A phenylalanine on one of the target's helices offered its aromatic ring to helix 2 of the starting design, an 84-residue minibinder. The target was a PqqD family protein from unclassified Candidatus Bathyarchaeota.

Target sequence: MVLDRLRRKKPKVPPISRSEFLSIRPVRNPNVKWERRESGDILLRIPLAPPKGISKFVLKMFSVNSREKKIIIPDKIGALVWELCDGKRTLKEISETLQKRYKMMSVEAELSLSTYLNNLSKKGLLGFILPEGASERLKKALEEGKT

Starting binder: QFPKPSNLIAHLEDALKDLGGKPNAAQYIIMIYQVVLAAEELREQGKGKQVKKILEKFAKKYDSSDDKSQKAVAKALKAILKSQ

All structures and binding effects here were computed, and confirming them would take experiments. Replacements always refer to the binder, and each step was made on the current lead, the best design up to that point.

## Step 1: Glu40→Phe

Glu40, on binder helix 2, only grazed target Pro11. With phenylalanine present, predicted binding appeared unaffected, so the starting design remained the current lead. The ring reached target Val2 and the binder shifted, apparently without net benefit.

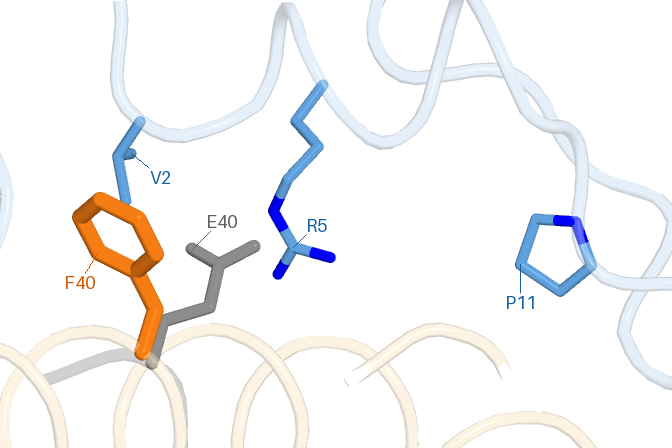
Glu40→Phe near target Val2, Arg5 and Pro11, with the old side chain gray, the new one orange and target residues blue. Dashes in these pictures mark polar contacts in a single prediction; the text goes by what most predictions agree on, which may be fewer bonds.

## Step 2: Ile32→Met

Ile32, also on helix 2, rested against target Val13. The model suggested that methionine left affinity higher than before, and this became the current lead. Met32 met target Ile16 instead, perhaps because its longer, flexible chain fitted this nonpolar loop better.

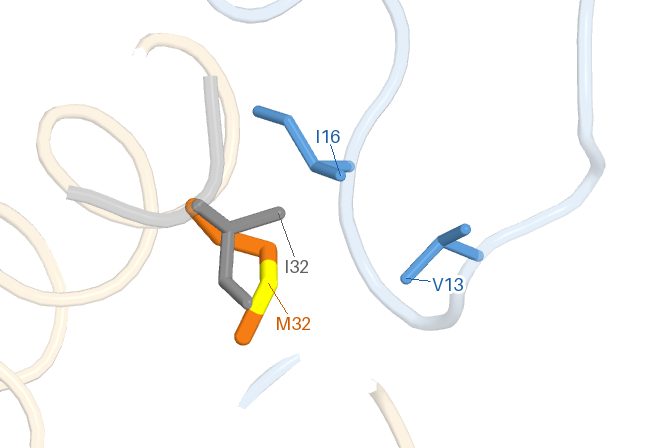
Ile32→Met with target Val13 and Ile16.

## Step 3: Pro5→Ile

Pro5, in helix 1, lay against target Glu108. In the calculations, isoleucine appeared to boost binding, and it was carried forward. It contacted target Leu111 and Thr115, although relieving proline's constraint on the backbone may have mattered more than this packing.

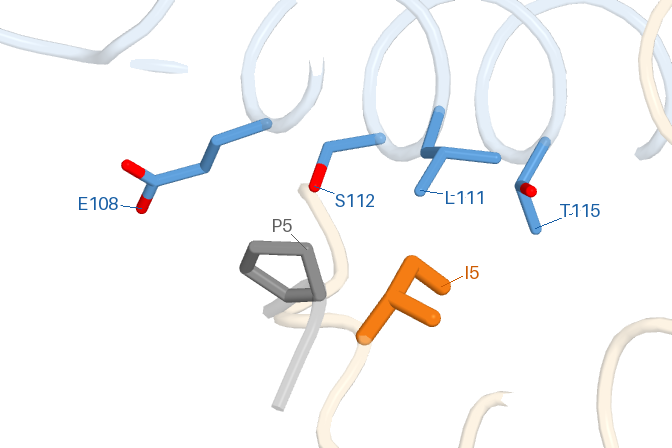
Pro5→Ile with target Glu108, Leu111 and Thr115.

## Step 4: Phe2→Tyr + Ile29→Val + Ala72→Arg

Phe2, in the binder's opening loop, nestled among target residues including Ile77, Leu113 and Tyr116. Binder Ile29 touched target Ile16, Phe21, Ile24 and Leu130, while Ala72, on helix 4, met target Leu142. The trio made for an essentially unchanged binder in the prediction and was dropped. Tyr2 added hydrogen bonds to target Ser112 and the Leu113 backbone, Arg72 bonded to the target's Leu142 backbone, and Val29 touched target Ile16 and Leu138. Hydrogen bonds lost elsewhere may have offset the additions.

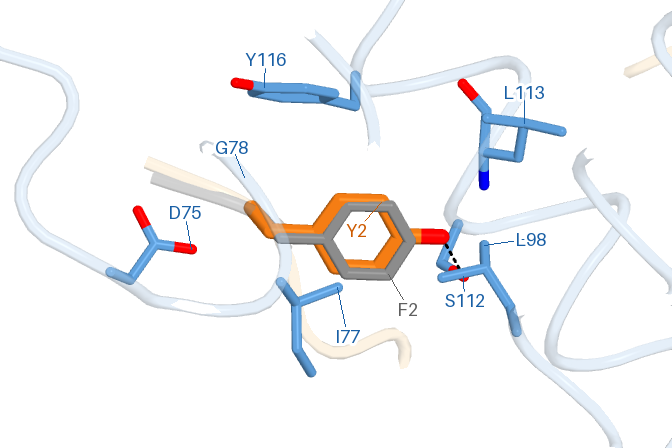
Phe2→Tyr with target Ile77, Ser112, Leu113 and Tyr116.

## Step 5: Ile5→Asn

Ile5 leaned on target Leu111 and Thr115. When the asparagine variant was examined, the computed result was parity with the current lead, which kept isoleucine. Asn5 merely brushed target Ser112, suggesting that hydrophobic packing here was dispensable.

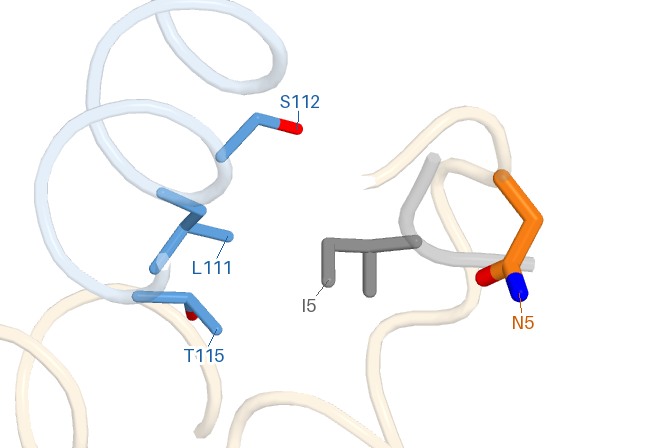
Ile5→Asn with target Leu111, Ser112 and Thr115.

## Step 6: Ile30→Leu

Ile30, on helix 2, sat against target Ser114 and Phe128. The leucine variant's predicted affinity was similar, and isoleucine stayed. Leu30 touched target Phe21, Asn118 and Phe128, so an equally large hydrocarbon seemed to serve this aromatic patch just as well.

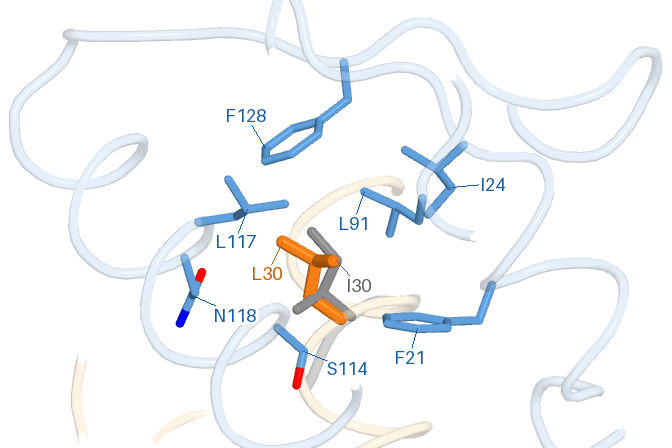
Ile30→Leu with target Phe21, Ser114, Asn118 and Phe128.

## Step 7: Phe2→Ser + Ile29→Val + Tyr33→Gln

Phe2 occupied the hydrophobic patch around target Ile77, and Ile29 lay by target Ile16 and Phe21. Tyr33, on helix 2, touched target Arg18 and Phe21 and hydrogen-bonded to Glu110. With all three replacements present, predicted binding appeared enhanced, and the variant became the current lead.

The binder repositioned. Ser2 gave up the patch, and binder Pro3 settled on target Met105 and Val107. Val29 and Gln33 both touched target Pro14 and Phe21. Smaller side chains may have let helix 2 seat better, but no single replacement could be credited.

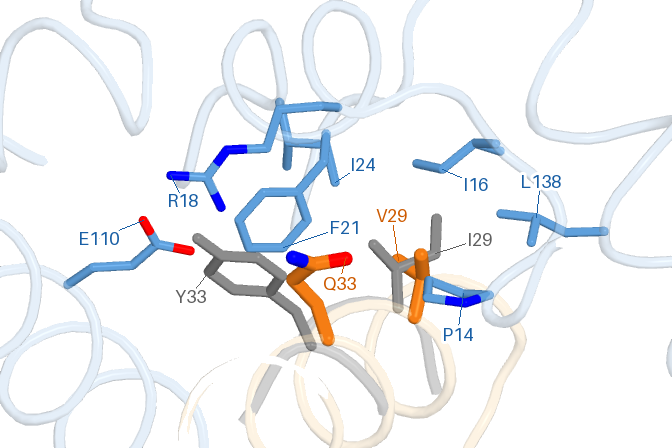
Ile29→Val + Tyr33→Gln with target Pro14, Ile16, Arg18 and Phe21.

## Step 8: His11→Arg + Val29→Ile + Ile30→Thr

His11, on helix 1, touched target Leu111 and hydrogen-bonded to Thr115, while binder Val29 and Ile30 shared target Phe21. The combination made for a far worse predicted binder and was discarded. The model could not place it reliably, leaving no contacts to interpret. Added polarity beside the aromatic rings was one possible cause.

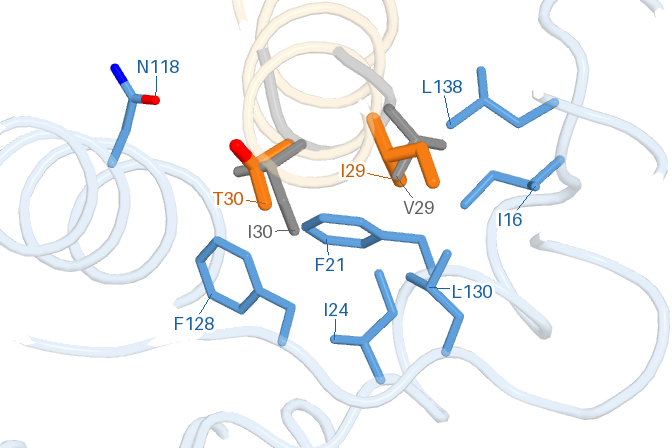
Val29→Ile + Ile30→Thr with target Ile16, Phe21 and Phe128.

## Step 9: Gln1→Ile

Gln1, at the binder's tip, scarcely reached target Met105. For the isoleucine variant, computed binding showed a large loss, and the current lead stood. Ile1 contacted target Ile77, Val81 and Tyr116, but the binder moved, losing its Pro3 packing and His11 hydrogen bond. Reaching that greasy patch may have cost a better overall fit.

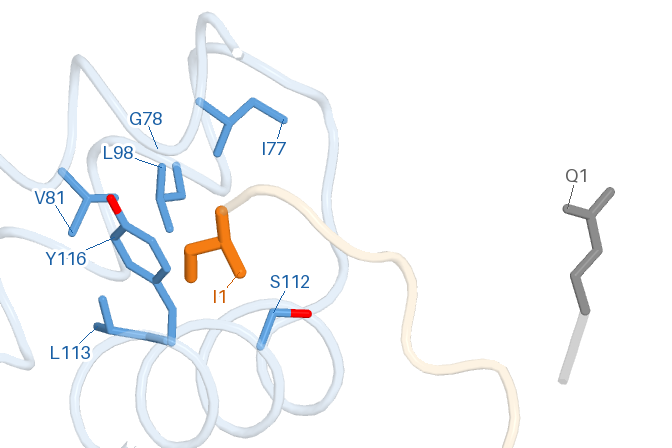
Gln1→Ile with target Ile77, Val81 and Tyr116, the old binder superimposed on the new pose.

## Step 10: Gln1→Met + Ala25→Glu + Ile30→Ser

Gln1 skimmed target Met105, Ala25 on helix 2 skimmed target Leu138 and Leu142, and Ile30 pressed against target Phe21, Ser114 and Phe128. This variant's modelled affinity was far lower, and it was set aside. No dependable arrangement emerged. Serine plausibly left the aromatic patch uncovered, though the other replacements could have contributed.

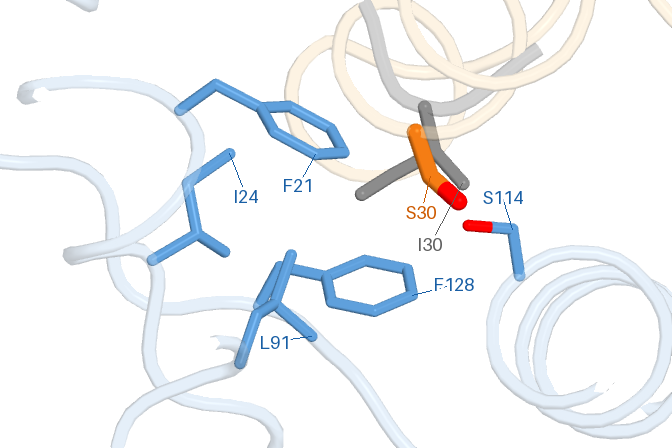
Ile30→Ser with target Phe21, Ser114 and Phe128, the variant superimposed on the earlier design's pose.

## Step 11: Lys82→Glu

Lys82, on helix 4, had no lasting contact with the target. With the charge reversed, predicted binding appeared unaffected, and lysine was retained. Glutamate found no steady partner either, probably because the position lay outside the interface.

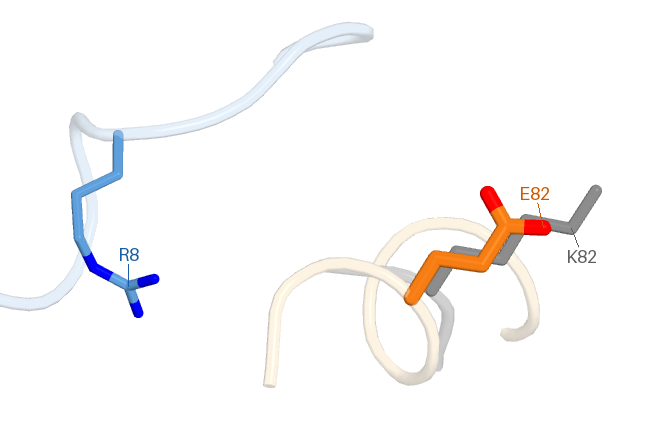
Lys82→Glu with target Arg8.

## Step 12: Leu37→Val

Leu37, on helix 2, spanned target Val107, Glu110 and Leu111. The model suggested that valine left affinity about where it was, so the current lead held. Of those partners, the shorter chain kept only Leu111. A new hydrogen bond from binder Gln34 to that residue's backbone may have compensated.

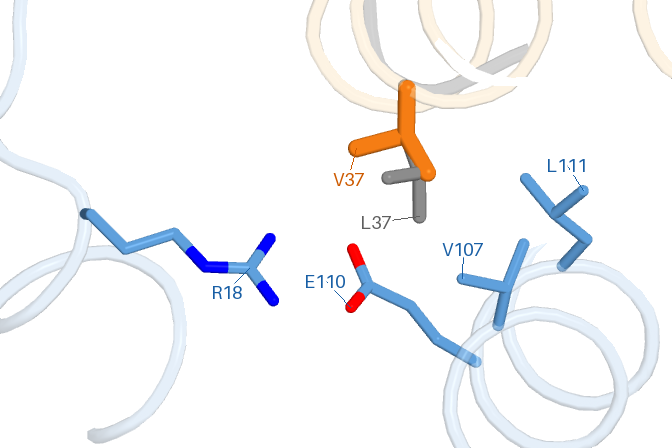
Leu37→Val with target Val107, Glu110 and Leu111.

## Step 13: Gln34→Tyr + Leu37→Asn + Gln84→Met

Gln34 hydrogen-bonded to target Thr115 and, like binder Leu37, covered target Leu111. Gln84, at the binder's end, had no regular partner. In the calculations, these replacements appeared to compromise binding severely, and none was kept. The binder shifted, Tyr34 lacked the hydrogen bond, and Asn37 made only glancing contact. Losing both polar and nonpolar contacts on one target helix probably hurt.

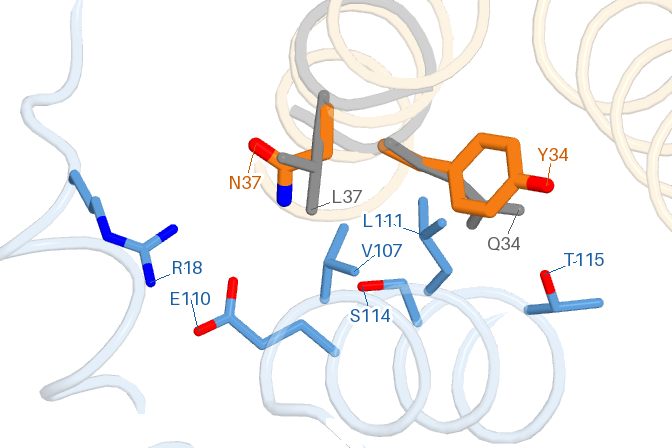
Gln34→Tyr + Leu37→Asn with target Leu111, Ser114 and Thr115.

## Step 14: Gln33→Ile

Gln33 lay against target Pro14 and Phe21. Isoleucine made for a much worse binder in the model and was rejected. It kept only Phe21, and as the complex rearranged, binder Met32 also lost target Pro14. A chain branching close to the backbone may have fitted poorly here.

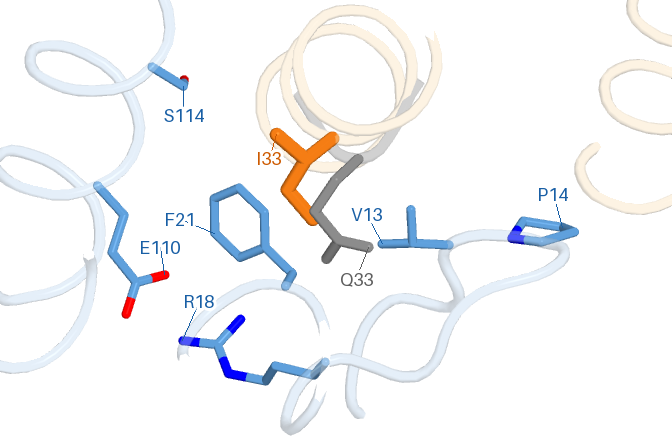
Gln33→Ile with target Pro14, Arg18 and Phe21.

## Step 15: Gln33→Tyr + Ala38→Val + Ser83→Ile

Gln33 bridged target Pro14 and Phe21, Ala38 on the same helix touched target Leu111, and Ser83 on helix 4 had no consistent contact. The predicted result was a large loss in binding relative to the current lead, which stayed. Tyr33 regained target Arg18 and Glu110, Val38 still touched target Leu111, and Ile83 remained unengaged. Extra bulk may have displaced the binder, whose His11 lost its hydrogen bond.

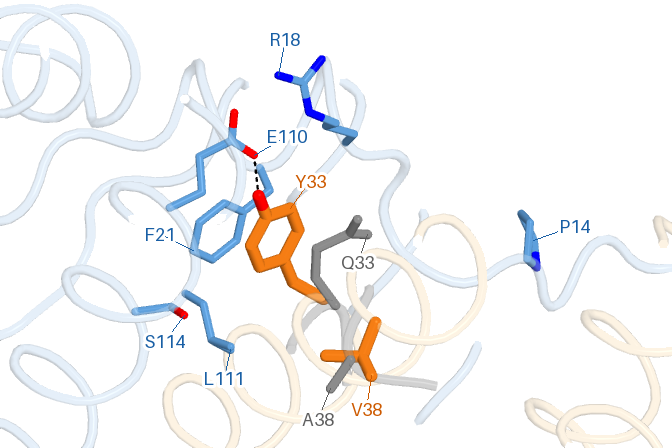
Gln33→Tyr + Ala38→Val with target Arg18, Phe21, Glu110 and Leu111.

## Step 16: Gln27→Tyr

Gln27, early in helix 2, hydrogen-bonded to target Ser121. The tyrosine variant's expected affinity was far lower, so glutamine remained. No trustworthy complex was obtained, but a rigid ring may have been too large to stand in for the slender amide.

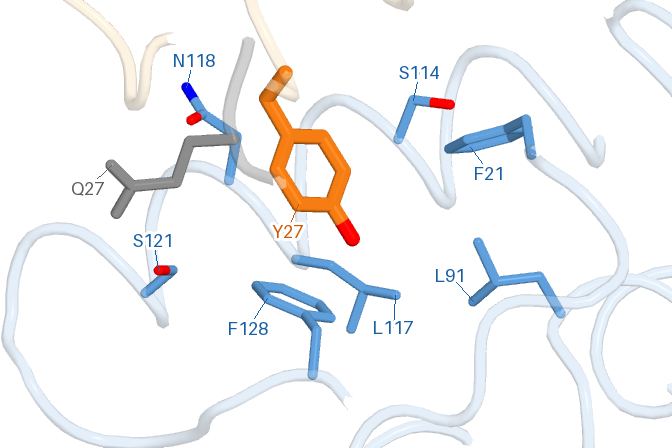
Gln27→Tyr with target Asn118, Ser121 and Phe128.

## Step 17: Ile30→Thr

Ile30 nestled among target Phe21, Ser114 and Phe128. With threonine present, predicted binding appeared greatly diminished, and it was not adopted. In a shifted complex, Thr30 touched target Asn118 and Phe128 but not Phe21. Since leucine had been tolerated in an earlier design, the position probably needed nonpolar bulk. This replacement alone might have accounted for the loss in step 8.

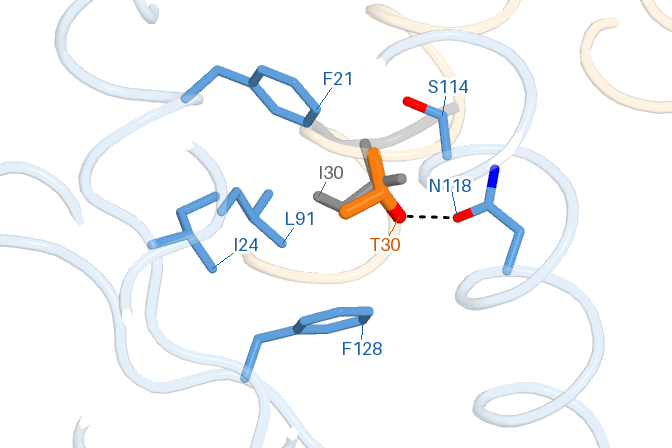
Ile30→Thr with target Phe21, Asn118 and Phe128.

## What the target wanted

The best design came from step 7 and carried Phe2→Ser + Pro5→Ile + Ile29→Val + Ile32→Met + Tyr33→Gln. It was predicted to bind far better than the start, with a confidently modelled interface.

Final binder: QSPKISNLIAHLEDALKDLGGKPNAAQYVIMMQQVVLAAEELREQGKGKQVKKILEKFAKKYDSSDDKSQKAVAKALKAILKSQ

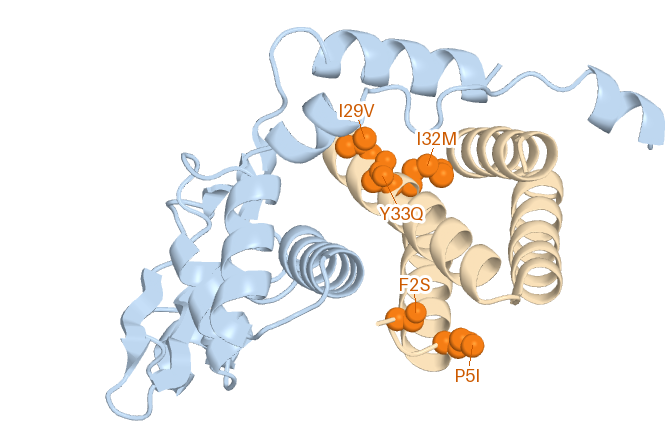
The final complex, with the target pale blue, the binder pale orange and side chains differing from the start as orange spheres.

The predictions favored an interface carried by binder helix 2. Position 30 needed a sizeable aliphatic chain against target Phe21 and Phe128, and methionine at 32 suited the target's Val13 and Pro14 loop. Glutamine was preferred at 27, bonding to target Ser121, and at 33, beside target Phe21. Ser2 and Val29 were supported only as part of a combination, and Gln34's bond to target Thr115 was never tested alone. Binder Pro3 packing and the His11 hydrogen bond also seemed worth preserving, as several much weaker predicted binders lost them.

Binder positions 5, 37, 40 and 82 tolerated the single replacements tried. The predictions argued against small polar residues at 30, tyrosine at 27, and isoleucine at 1 or 33. They also favored preserving the final design's placement over adding hydrophobic contacts that moved it.